The target is ribosomal protein S18-alanine N-acetyltransferase from Bacillota.

Target sequence: MFKIRKMIYSDIDLISELERKIFKNPWSYESFKSALNNEYAHYFVVEKNNDLIGYFGMIIVLDECQIHNIGIIEEEQNQGYGNKIMQYIVDYCKENNIKYISLEVREYNFKAIHLYSKFGFKKMSRINGYYTNPSEDGLLMRLDIGEKFERIENSSYRNVM

Starting minibinder: EREFEFEVEGLRFRFTREDAEEVLREVVEELSEEFGVDFNVDFDFDIDDDDSDDEFFKKVEKKLILIVEFFRFRKAKKQ

Computed backbone of the complex, before any changes:
Amino acid sequence: MFKIRKMIYSDIDLISELERKIFKNPWSYESFKSALNNEYAHYFVVEKNNDLIGYFGMIIVLDECQIHNIGIIEEEQNQGYGNKIMQYIVDYCKENNIKYISLEVREYNFKAIHLYSKFGFKKMSRINGYYTNPSEDGLLMRLDIGEKFERIENSSYRNVM
Amino acid sequence: EREFEFEVEGLRFRFTREDAEEVLREVVEELSEEFGVDFNVDFDFDIDDDDSDDEFFKKVEKKLILIVEFFRFRKAKKQ
């Protein structure tokens, strides 16, 4: 039912359509094409019952990962898919010996910030004017893999994942 | 001093062990000005004086690639 798979060139037309519905500053077709040609880029599509419902992408260099985009169409939001995507990213990064995952988020996107905080991401800085349409500052958040999971022991052993 | 150079996405970088942090800072400042973003936080470069030259320059190369890719995807997103 819910599936994550690597993005391929034939996905770009549909993903571009979804992108325009999801983001106020959507990527172009050429931006997605450039991402798929980028040796550091790892892009995935999200499917529900064989329908594309979203995508995400990241840049991996040595032991660091930057999450660039995570998007799910509006009608599929609030169904726990964000949590599943973040878990997939964290697991993928662990399998690739990544130590740090970073991302940017609109400073008033409290829902996304809450999700990232649940995974142990911490605010590192604010980036003035990072987003447009409308204008908004960005927050740079980072997860240090391994140490956050090992420190869960001081709680009731309830796995946050 | 040994000078290191590499290229990422058509950008060429040259630095020594002594000036690497300043090179990184200057790259961030230049790209921040080009894209109109006030990027106020110094990256934690995690540079260790005990690193061998190879380990040191690999860390710097990693950071430059990450910086360039950060702004490259930012530019694409804005267009």
């Amino acid at each position: 039912m819910f599936k994550i798979r690597k993005m391929i060139y034939s996905d770009i037309d549909l993903i571009s359509e979804l992108e325009r519905k999801i983001f106020k500053n959507p990527w172009s077709y050429e931006s997605f094409k450039s991402a798929l040609n980028n040796e550091y880029a790892h892009y995935f599509v999200v499917e529900k019952n064989n329908d594309l419902i979203g995508y995400f992408g990241m840049i991996i260099v040595l032991d660091e990962c930057q999450i660039h985009n995570i998007g799910i169409i509006e009608e599929e939001q609030n169904q726990g898919y964000g949590n599943k995507i973040m878990q997939y990213i964290v697991d993928y990064c662990k399998e690739n010996n990544i130590k740090y995952i970073s991302l940017e988020v609109r400073e008033y996107n409290f829902k996304a910030i809450h999700l990232y905080s649940k995974f142990g991401f911490k605010k590192m800085s604010r980036i003035n004017g990072y987003y447009t349409n409308p204008s908004e500052d960005g927050l740079l958040m980072r997860l240090d893999i391994g140490e956050k999971f090992e420190r869960i022991e001081n709680s009731s052993y309830r796995n946050v994942m | 001093e040994r000078e290191f150079e590499f290229e990422v996405e058509g950008l060429r970088f040259r630095f020594t062990r002594e000036d690497a942090e300043e090179v990184l800072r200057e790259v961030v400042e230049e790209l921040s000005e080009e894209f109109g973003v006030d990027f106020n936080v110094d990256f934690d470069f995690d540079i260790d004086d005990d690193d061998s030259d190879d380990e040191f320059f690999k860390k710097v190369e990693k950071k430059l690639i990450l910086i360039v890719e950060f702004f490259r995807f930012r530019k694409a997103k804005k267009q």

Every structure and every change in binding described here is a computer prediction, with nothing measured in the laboratory.

What does F73H do in the binder's second helix? Predicted binding is about the same. Neither version settles into a reliable position on the target, so there are no contacts to interpret. The starting design remains the reference, the best design so far, on which each candidate is built and against which it is judged.

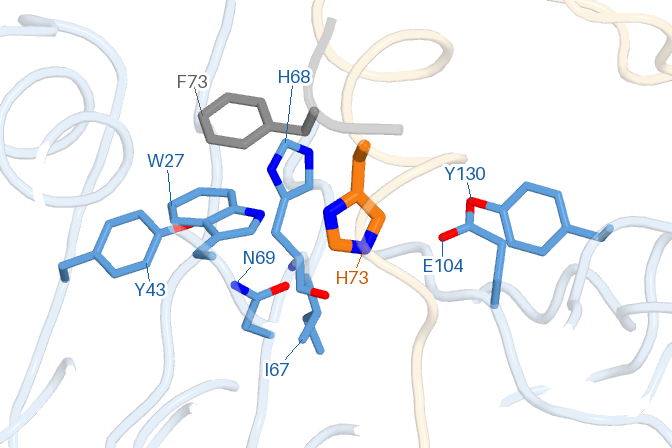
F73H is shown with the old side chain in gray, the new one in orange, and target residues including W27, H68 and N69 in blue. Throughout, dashed lines are the polar contacts of just the one model drawn; the text goes by what most predictions agree on, which may be fewer bonds.

How does V8Y, in the first strand, fare? The modelled interaction gets stronger. The binder now takes up a defined position, with Y8 against target Y40. The larger, aromatic side chain may supply an anchor that valine cannot. This candidate becomes the reference.

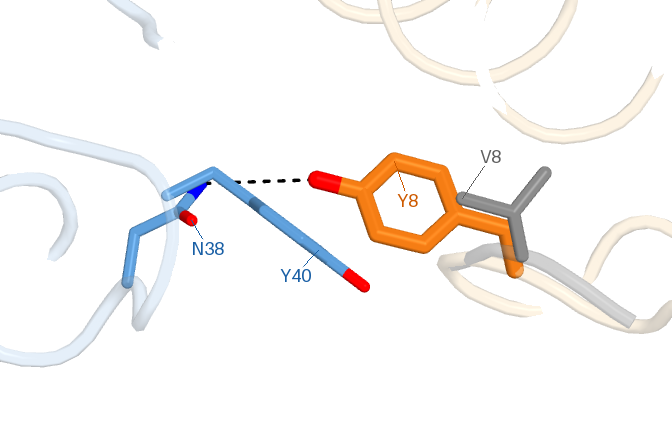
V8Y is shown with target N38 and Y40.

What comes of pairing F39W in a loop with F73T in the second helix? Computed binding holds level, and neither swap is kept. Binder F39 rests on target I127, whereas W39 only grazes target L140. T73 keeps the old ring's packing against target W27 and H68, losing N69 but adding a hydrogen bond to H68. Elsewhere, binder R74 gains a salt bridge to target E104, while binder R72 loses its hydrogen bond to target S34. Such gains and losses may cancel.

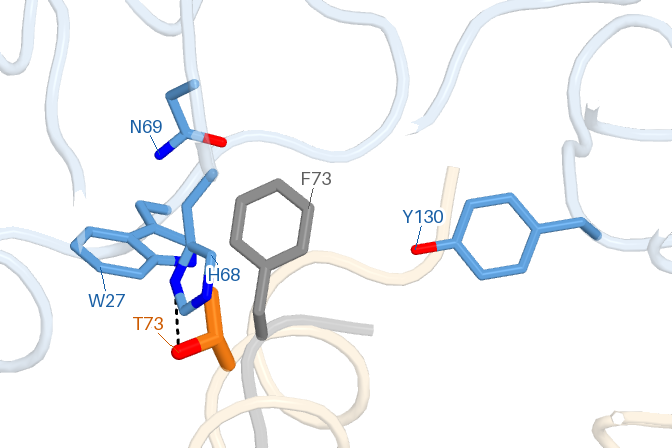
F73T is shown with target W27, H68, N69 and Y130.

What happens with I65F in the second helix? Predicted binding is far weaker, so I65 stays. The isoleucine nestles against target Y40 and V61, but with phenylalanine the binder can no longer be placed reliably. This hydrophobic spot probably lacks room for a rigid ring.

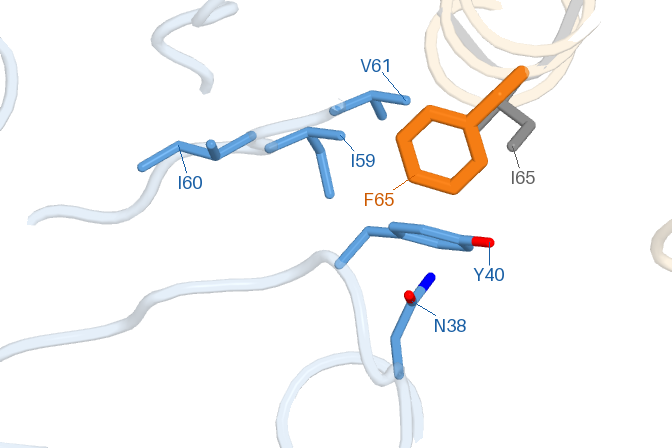
I65F, with the candidate laid onto the reference's pose, is shown with target Y40, I59 and V61.

How do K77R and K78N, at the end of the second helix, affect the design? Computed binding goes up, and both swaps enter the reference. K77 lies against target W27. R77 instead forms a salt bridge with target E19, packs against F23 and N25, and hydrogen bonds to N69 and the backbone of N25. Binder N78 retains the lysine's contact with target T132 and adds hydrogen bonds to T132 and N25. Both new side chains can bond in several directions, which plausibly suits this polar patch, though their contributions cannot be separated.

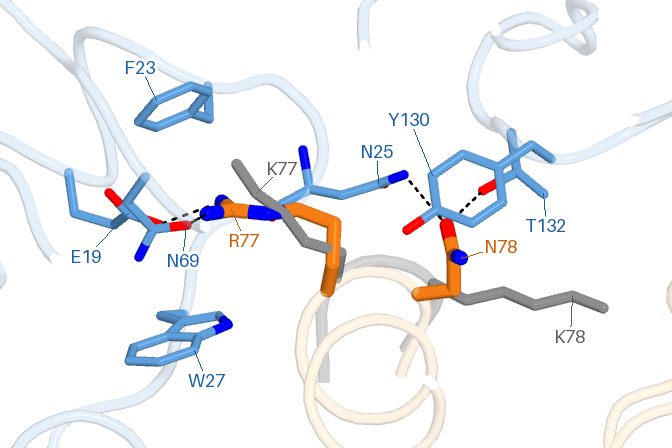
K77R and K78N are shown with target E19, F23, N25, N69 and T132.

What if the same helix takes F70Y, F73L and R77K together? The candidate is a much poorer predicted binder and is set aside. In the reference, F70 contacts target E104 and Y130, F73 contacts target W27, H68 and N69, and R77 holds its polar network. With the swaps, no dependable bound arrangement emerges. Losing the arginine's bonds may contribute, but earlier designs dock with K77, so the other swaps may well matter too.

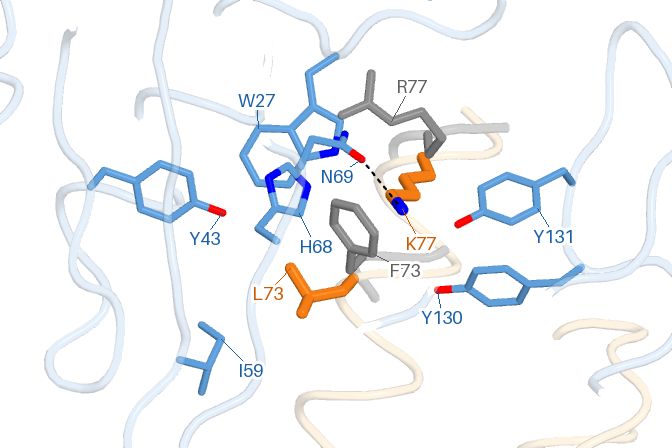
R77K and F73L are shown with target W27, H68, N69 and Y130.

What is the effect of Y8T in the first strand? It is predicted to diminish binding, and the reference keeps Y8. Tyrosine leans on target Y40, while threonine finds no lasting partner. Both threonine and valine fare worse here, suggesting that short, branched side chains cannot span the gap.

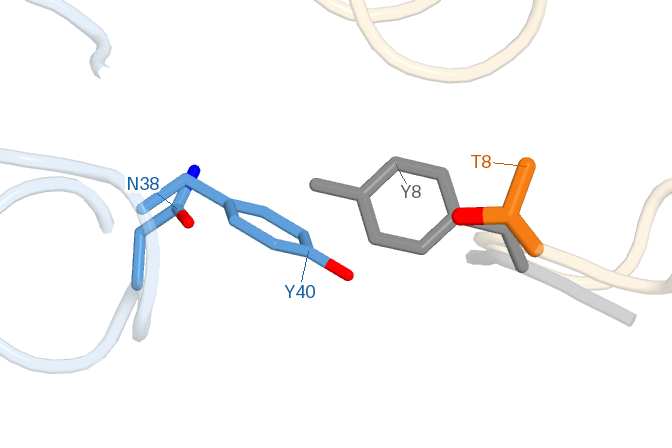
Y8T is shown with target N38 and Y40.

How does the loop swap D44I fare alongside F73H and R74F in the second helix? Predicted binding is stronger, and all three are carried forward. D44 has no steady partner, but I44 packs against target Y100 and R142. H73 keeps a ring against target W27 and H68 while adding hydrogen bonds to N69 and the H68 backbone. F74 still contacts target Y130, giving up the arginine's hydrogen bonds to the backbone of G129 and Y130. Added packing and a polar ring may both help, but no swap can take sole credit. F73H alone makes little difference in the starting design, whose placement is uncertain.

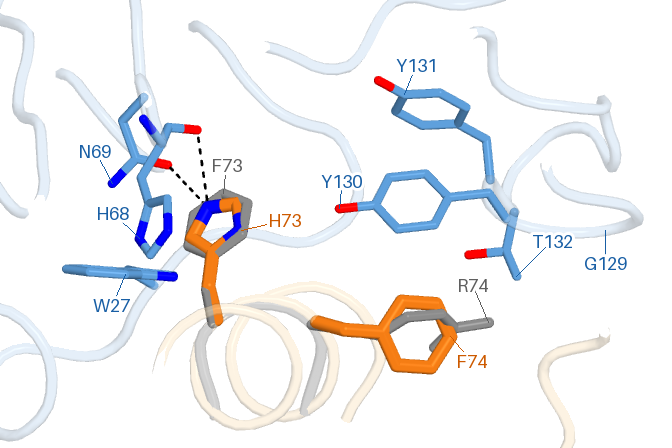
F73H and R74F are shown with target W27, H68, N69, G129 and Y130.

What do I65V and R72K do in the second helix? The modelled interaction is essentially unchanged, and the reference stands. V65 touches target Y40 and V61 just as isoleucine does. K72 loses the arginine's hydrogen bond to target S34 and only brushes N38. Binder position 65 seems to accept a smaller aliphatic group more readily than a bulky ring.

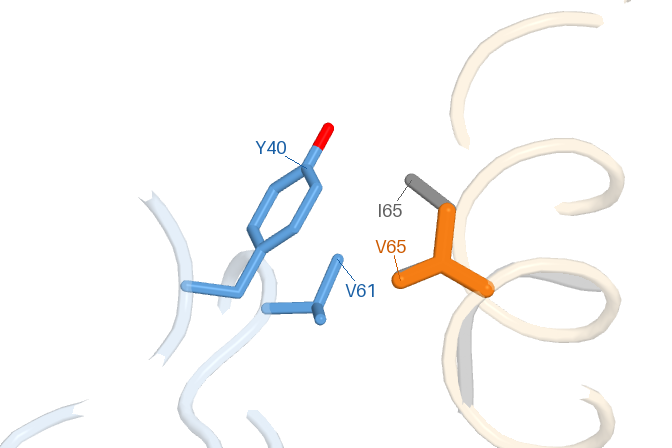
I65V is shown with target Y40 and V61.

Does the loop swap D42E alter anything? Computed binding stays about where it is, so D42 remains. Neither acidic side chain makes a persistent target contact in this comparison, which may be why the extra length matters little.

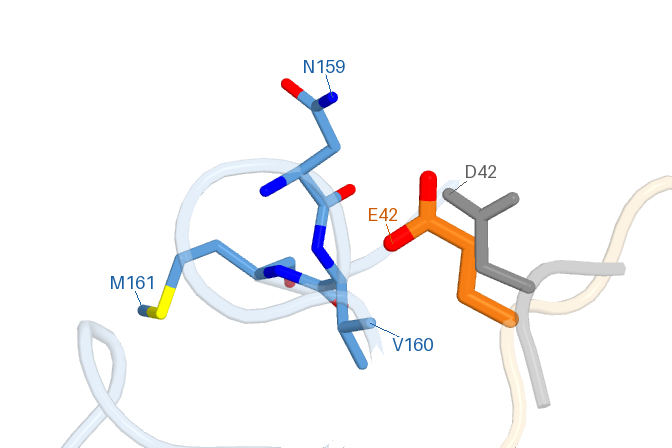
D42E is shown with target N159, V160 and M161.

What follows from the loop swaps V37L and V41N? Together they are predicted to boost binding, giving a new reference. V37 only skims target I127 and N128, whereas the longer L37 packs against target I127 and Y130. Binder F70 also gains contact with target I127. Meanwhile, N41 gives up the valine's contact with target L140, and binder I44 leaves target Y100 and R142. Fuller hydrophobic packing around I127 may outweigh these losses, although neither swap is tested alone.

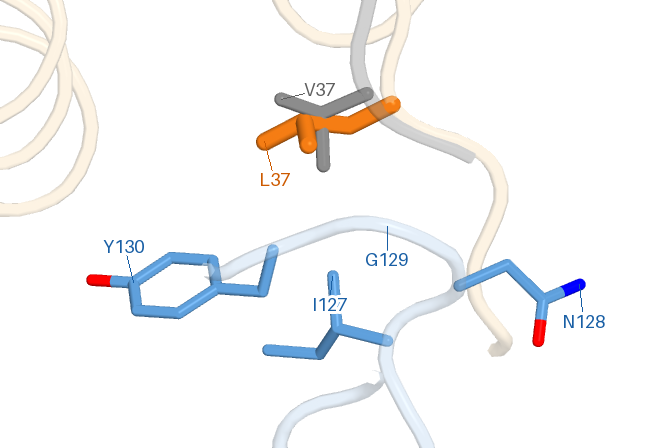
V37L is shown with target I127, N128, G129 and Y130.

How does a candidate with Y8F in the first strand, F43Y in a loop and K58H in the second helix compare? Computed binding goes down sharply, and the swaps are dropped. F8 still meets target Y40, Y43 trades a faint contact with target Q66 for packing against L140, and H58, like the lysine, hardly reaches target L62. Binder R77 loses its contact with target F23, but these modest shifts do not explain so large a fall.

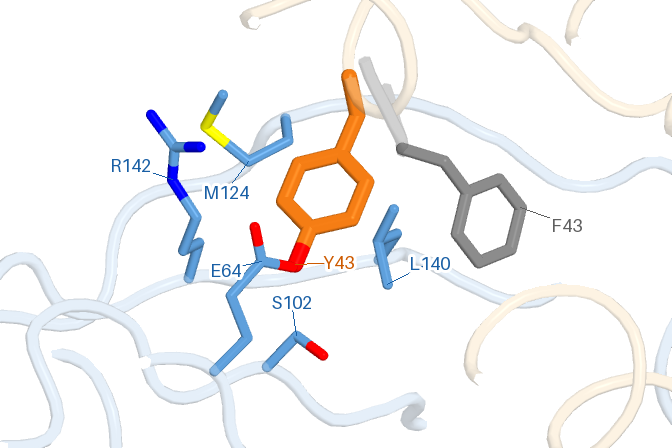
F43Y, with the old binder laid onto the new pose, is shown with target M124, L140 and R142.

What does F70A do on its own in the second helix? The modelled interaction gets weaker, so F70 is retained. Its ring lies against target E104, I127 and Y130, while alanine makes only glancing contact with target Q66 and H68. Removing the ring probably leaves this surface poorly filled.

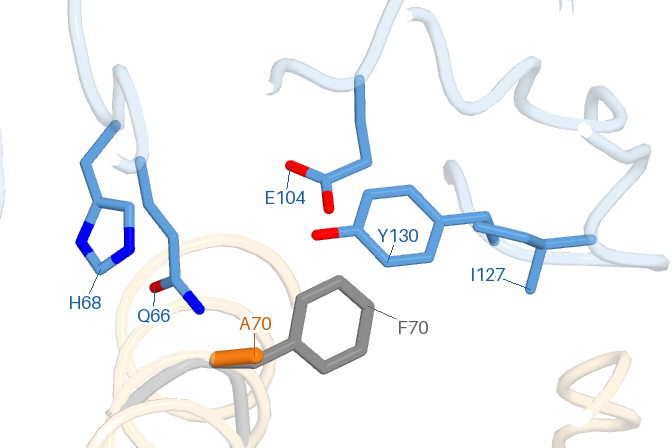
F70A is shown with target Q66, H68, E104, I127 and Y130.

And what about F70M at the same position? This candidate is also a poorer predicted binder than the reference and is not kept. Methionine touches target Q66, H68, E104 and Y130 only lightly, and the contact with I127 is gone. Hydrophobic character alone appears insufficient, as a flexible chain does not reproduce the broad, flat face of phenylalanine.

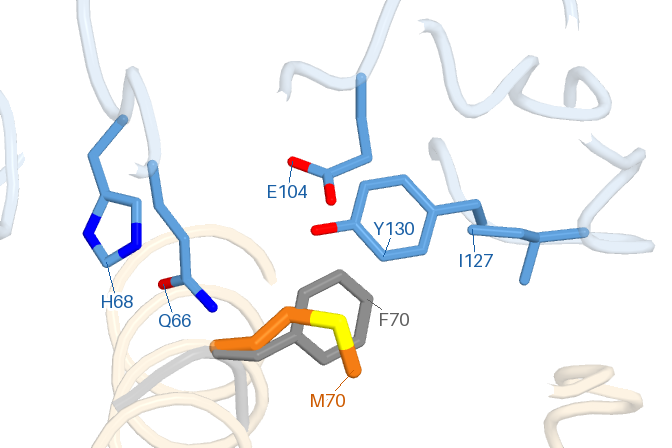
F70M is shown with target Q66, H68, E104, I127 and Y130.

What results when L37K in a loop joins L66D and F70M in the second helix? Predicted binding is much weaker, and the reference is unchanged. Binder L37 and F70 normally cover target I127 and Y130, while L66 sits against target V61, E64 and Q66 and hydrogen bonds to Q66 through its own backbone. The candidate has no trustworthy placement. Burying new charges is probably costly, especially an aspartate beside target E64, but F70M is already unfavorable alone and the blame cannot be divided.

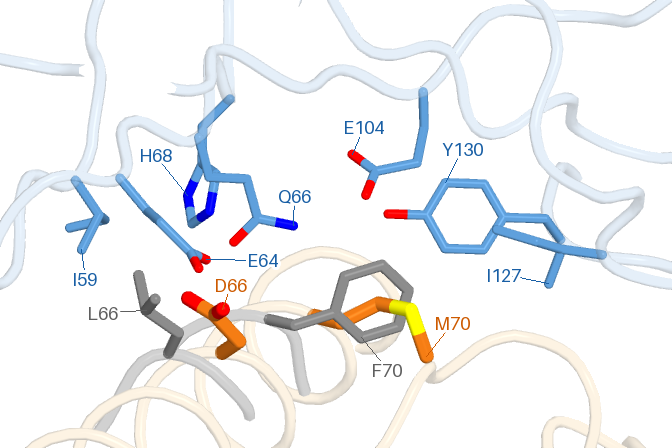
L66D and F70M are shown with target E64, Q66, E104, I127 and Y130.

How does K62A in the second helix turn out? It makes a better predicted binder, which becomes the reference. K62 packs against target V61, L62 and E64 and forms salt bridges with D63 and E64. Alanine keeps only the contacts with target V61 and L62. However, binder K63 now packs against target E64, and binder D46 gains a hydrogen bond to target Y100 while no longer sitting close to the like charge of E64. The smaller residue may let its neighbors settle well enough to repay the lost salt bridges.

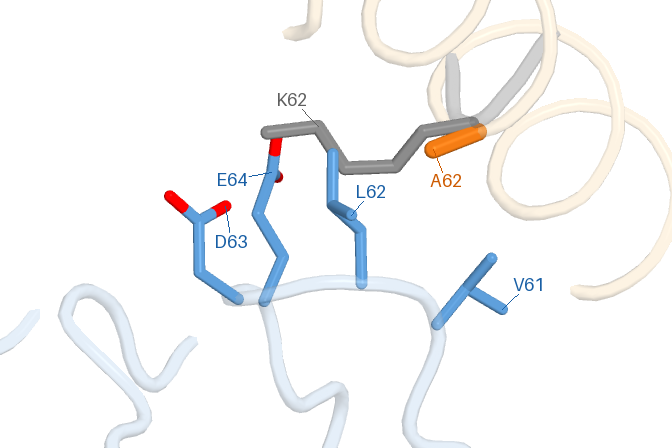
K62A is shown with target V61, L62, D63 and E64.

What do K58E and K59R bring to the second helix? Predicted binding barely moves, and neither is adopted. Both new side chains pack against target L62, which the lysines scarcely touch. R59 forms a salt bridge with target D63 but also approaches the positive charge of target K99. Elsewhere, binder D46 gains a salt bridge to that K99 and binder R77 a hydrogen bond to target Y55, while binder R72 loses its bond to target S34. The added contacts bring no clear net benefit.

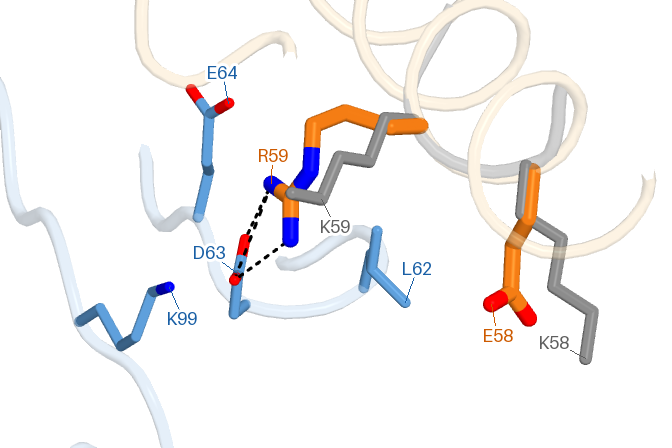
K59R and K58E are shown with target L62, D63, E64 and K99.

The best design overall is the reference reached with K62A, a far better predicted binder than the start, with a confidently modelled interface. It carries V8Y, V37L, V41N, D44I, K62A, F73H, R74F, K77R and K78N.

Final sequence: EREFEFEYEGLRFRFTREDAEEVLREVVEELSEEFGLDFNNDFIFDIDDDDSDDEFFKKVEAKLILIVEFFRHFKARNQ

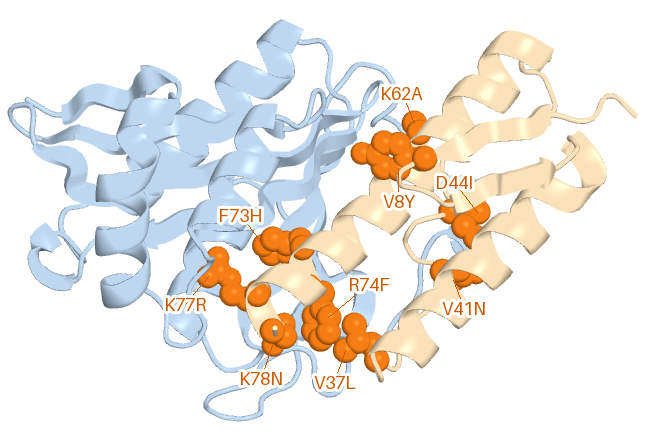
The whole final complex is shown with the target in pale blue, the binder in pale orange, and side chains that differ from the start as orange spheres.

Against this target, the predictions favor a binder whose second helix carries most of the interface. They favor a small residue at 62 against target V61 and L62, a branched aliphatic one at 65 against target Y40 and V61, and phenylalanine at 70 against target E104, I127 and Y130, with leucine retained at 66. Toward the helix's end, the preferred design combines packing with hydrogen bonding: H73 meets target W27, H68 and N69, F74 meets target Y130, R77 reaches target E19, N25 and N69, and N78 bonds to target T132. Support for these four comes from combined swaps.

Outside the helix, the predictions favor an aromatic residue such as tyrosine at binder position 8 to reach target Y40. The best design also has hydrophobic loop residues, with L37 and F39 covering target Y130 and I127, and F45 lying against target E64, Y100 and R142.

The predictions argue against short side chains at binder position 8, a bulky ring at 65, and alanine or methionine at 70. Less certainly, they argue against charges at 37 and 66. Extra salt bridges around target D63 and E64 offer no dependable gain in predicted binding, and fit appears to matter more there than charge pairing.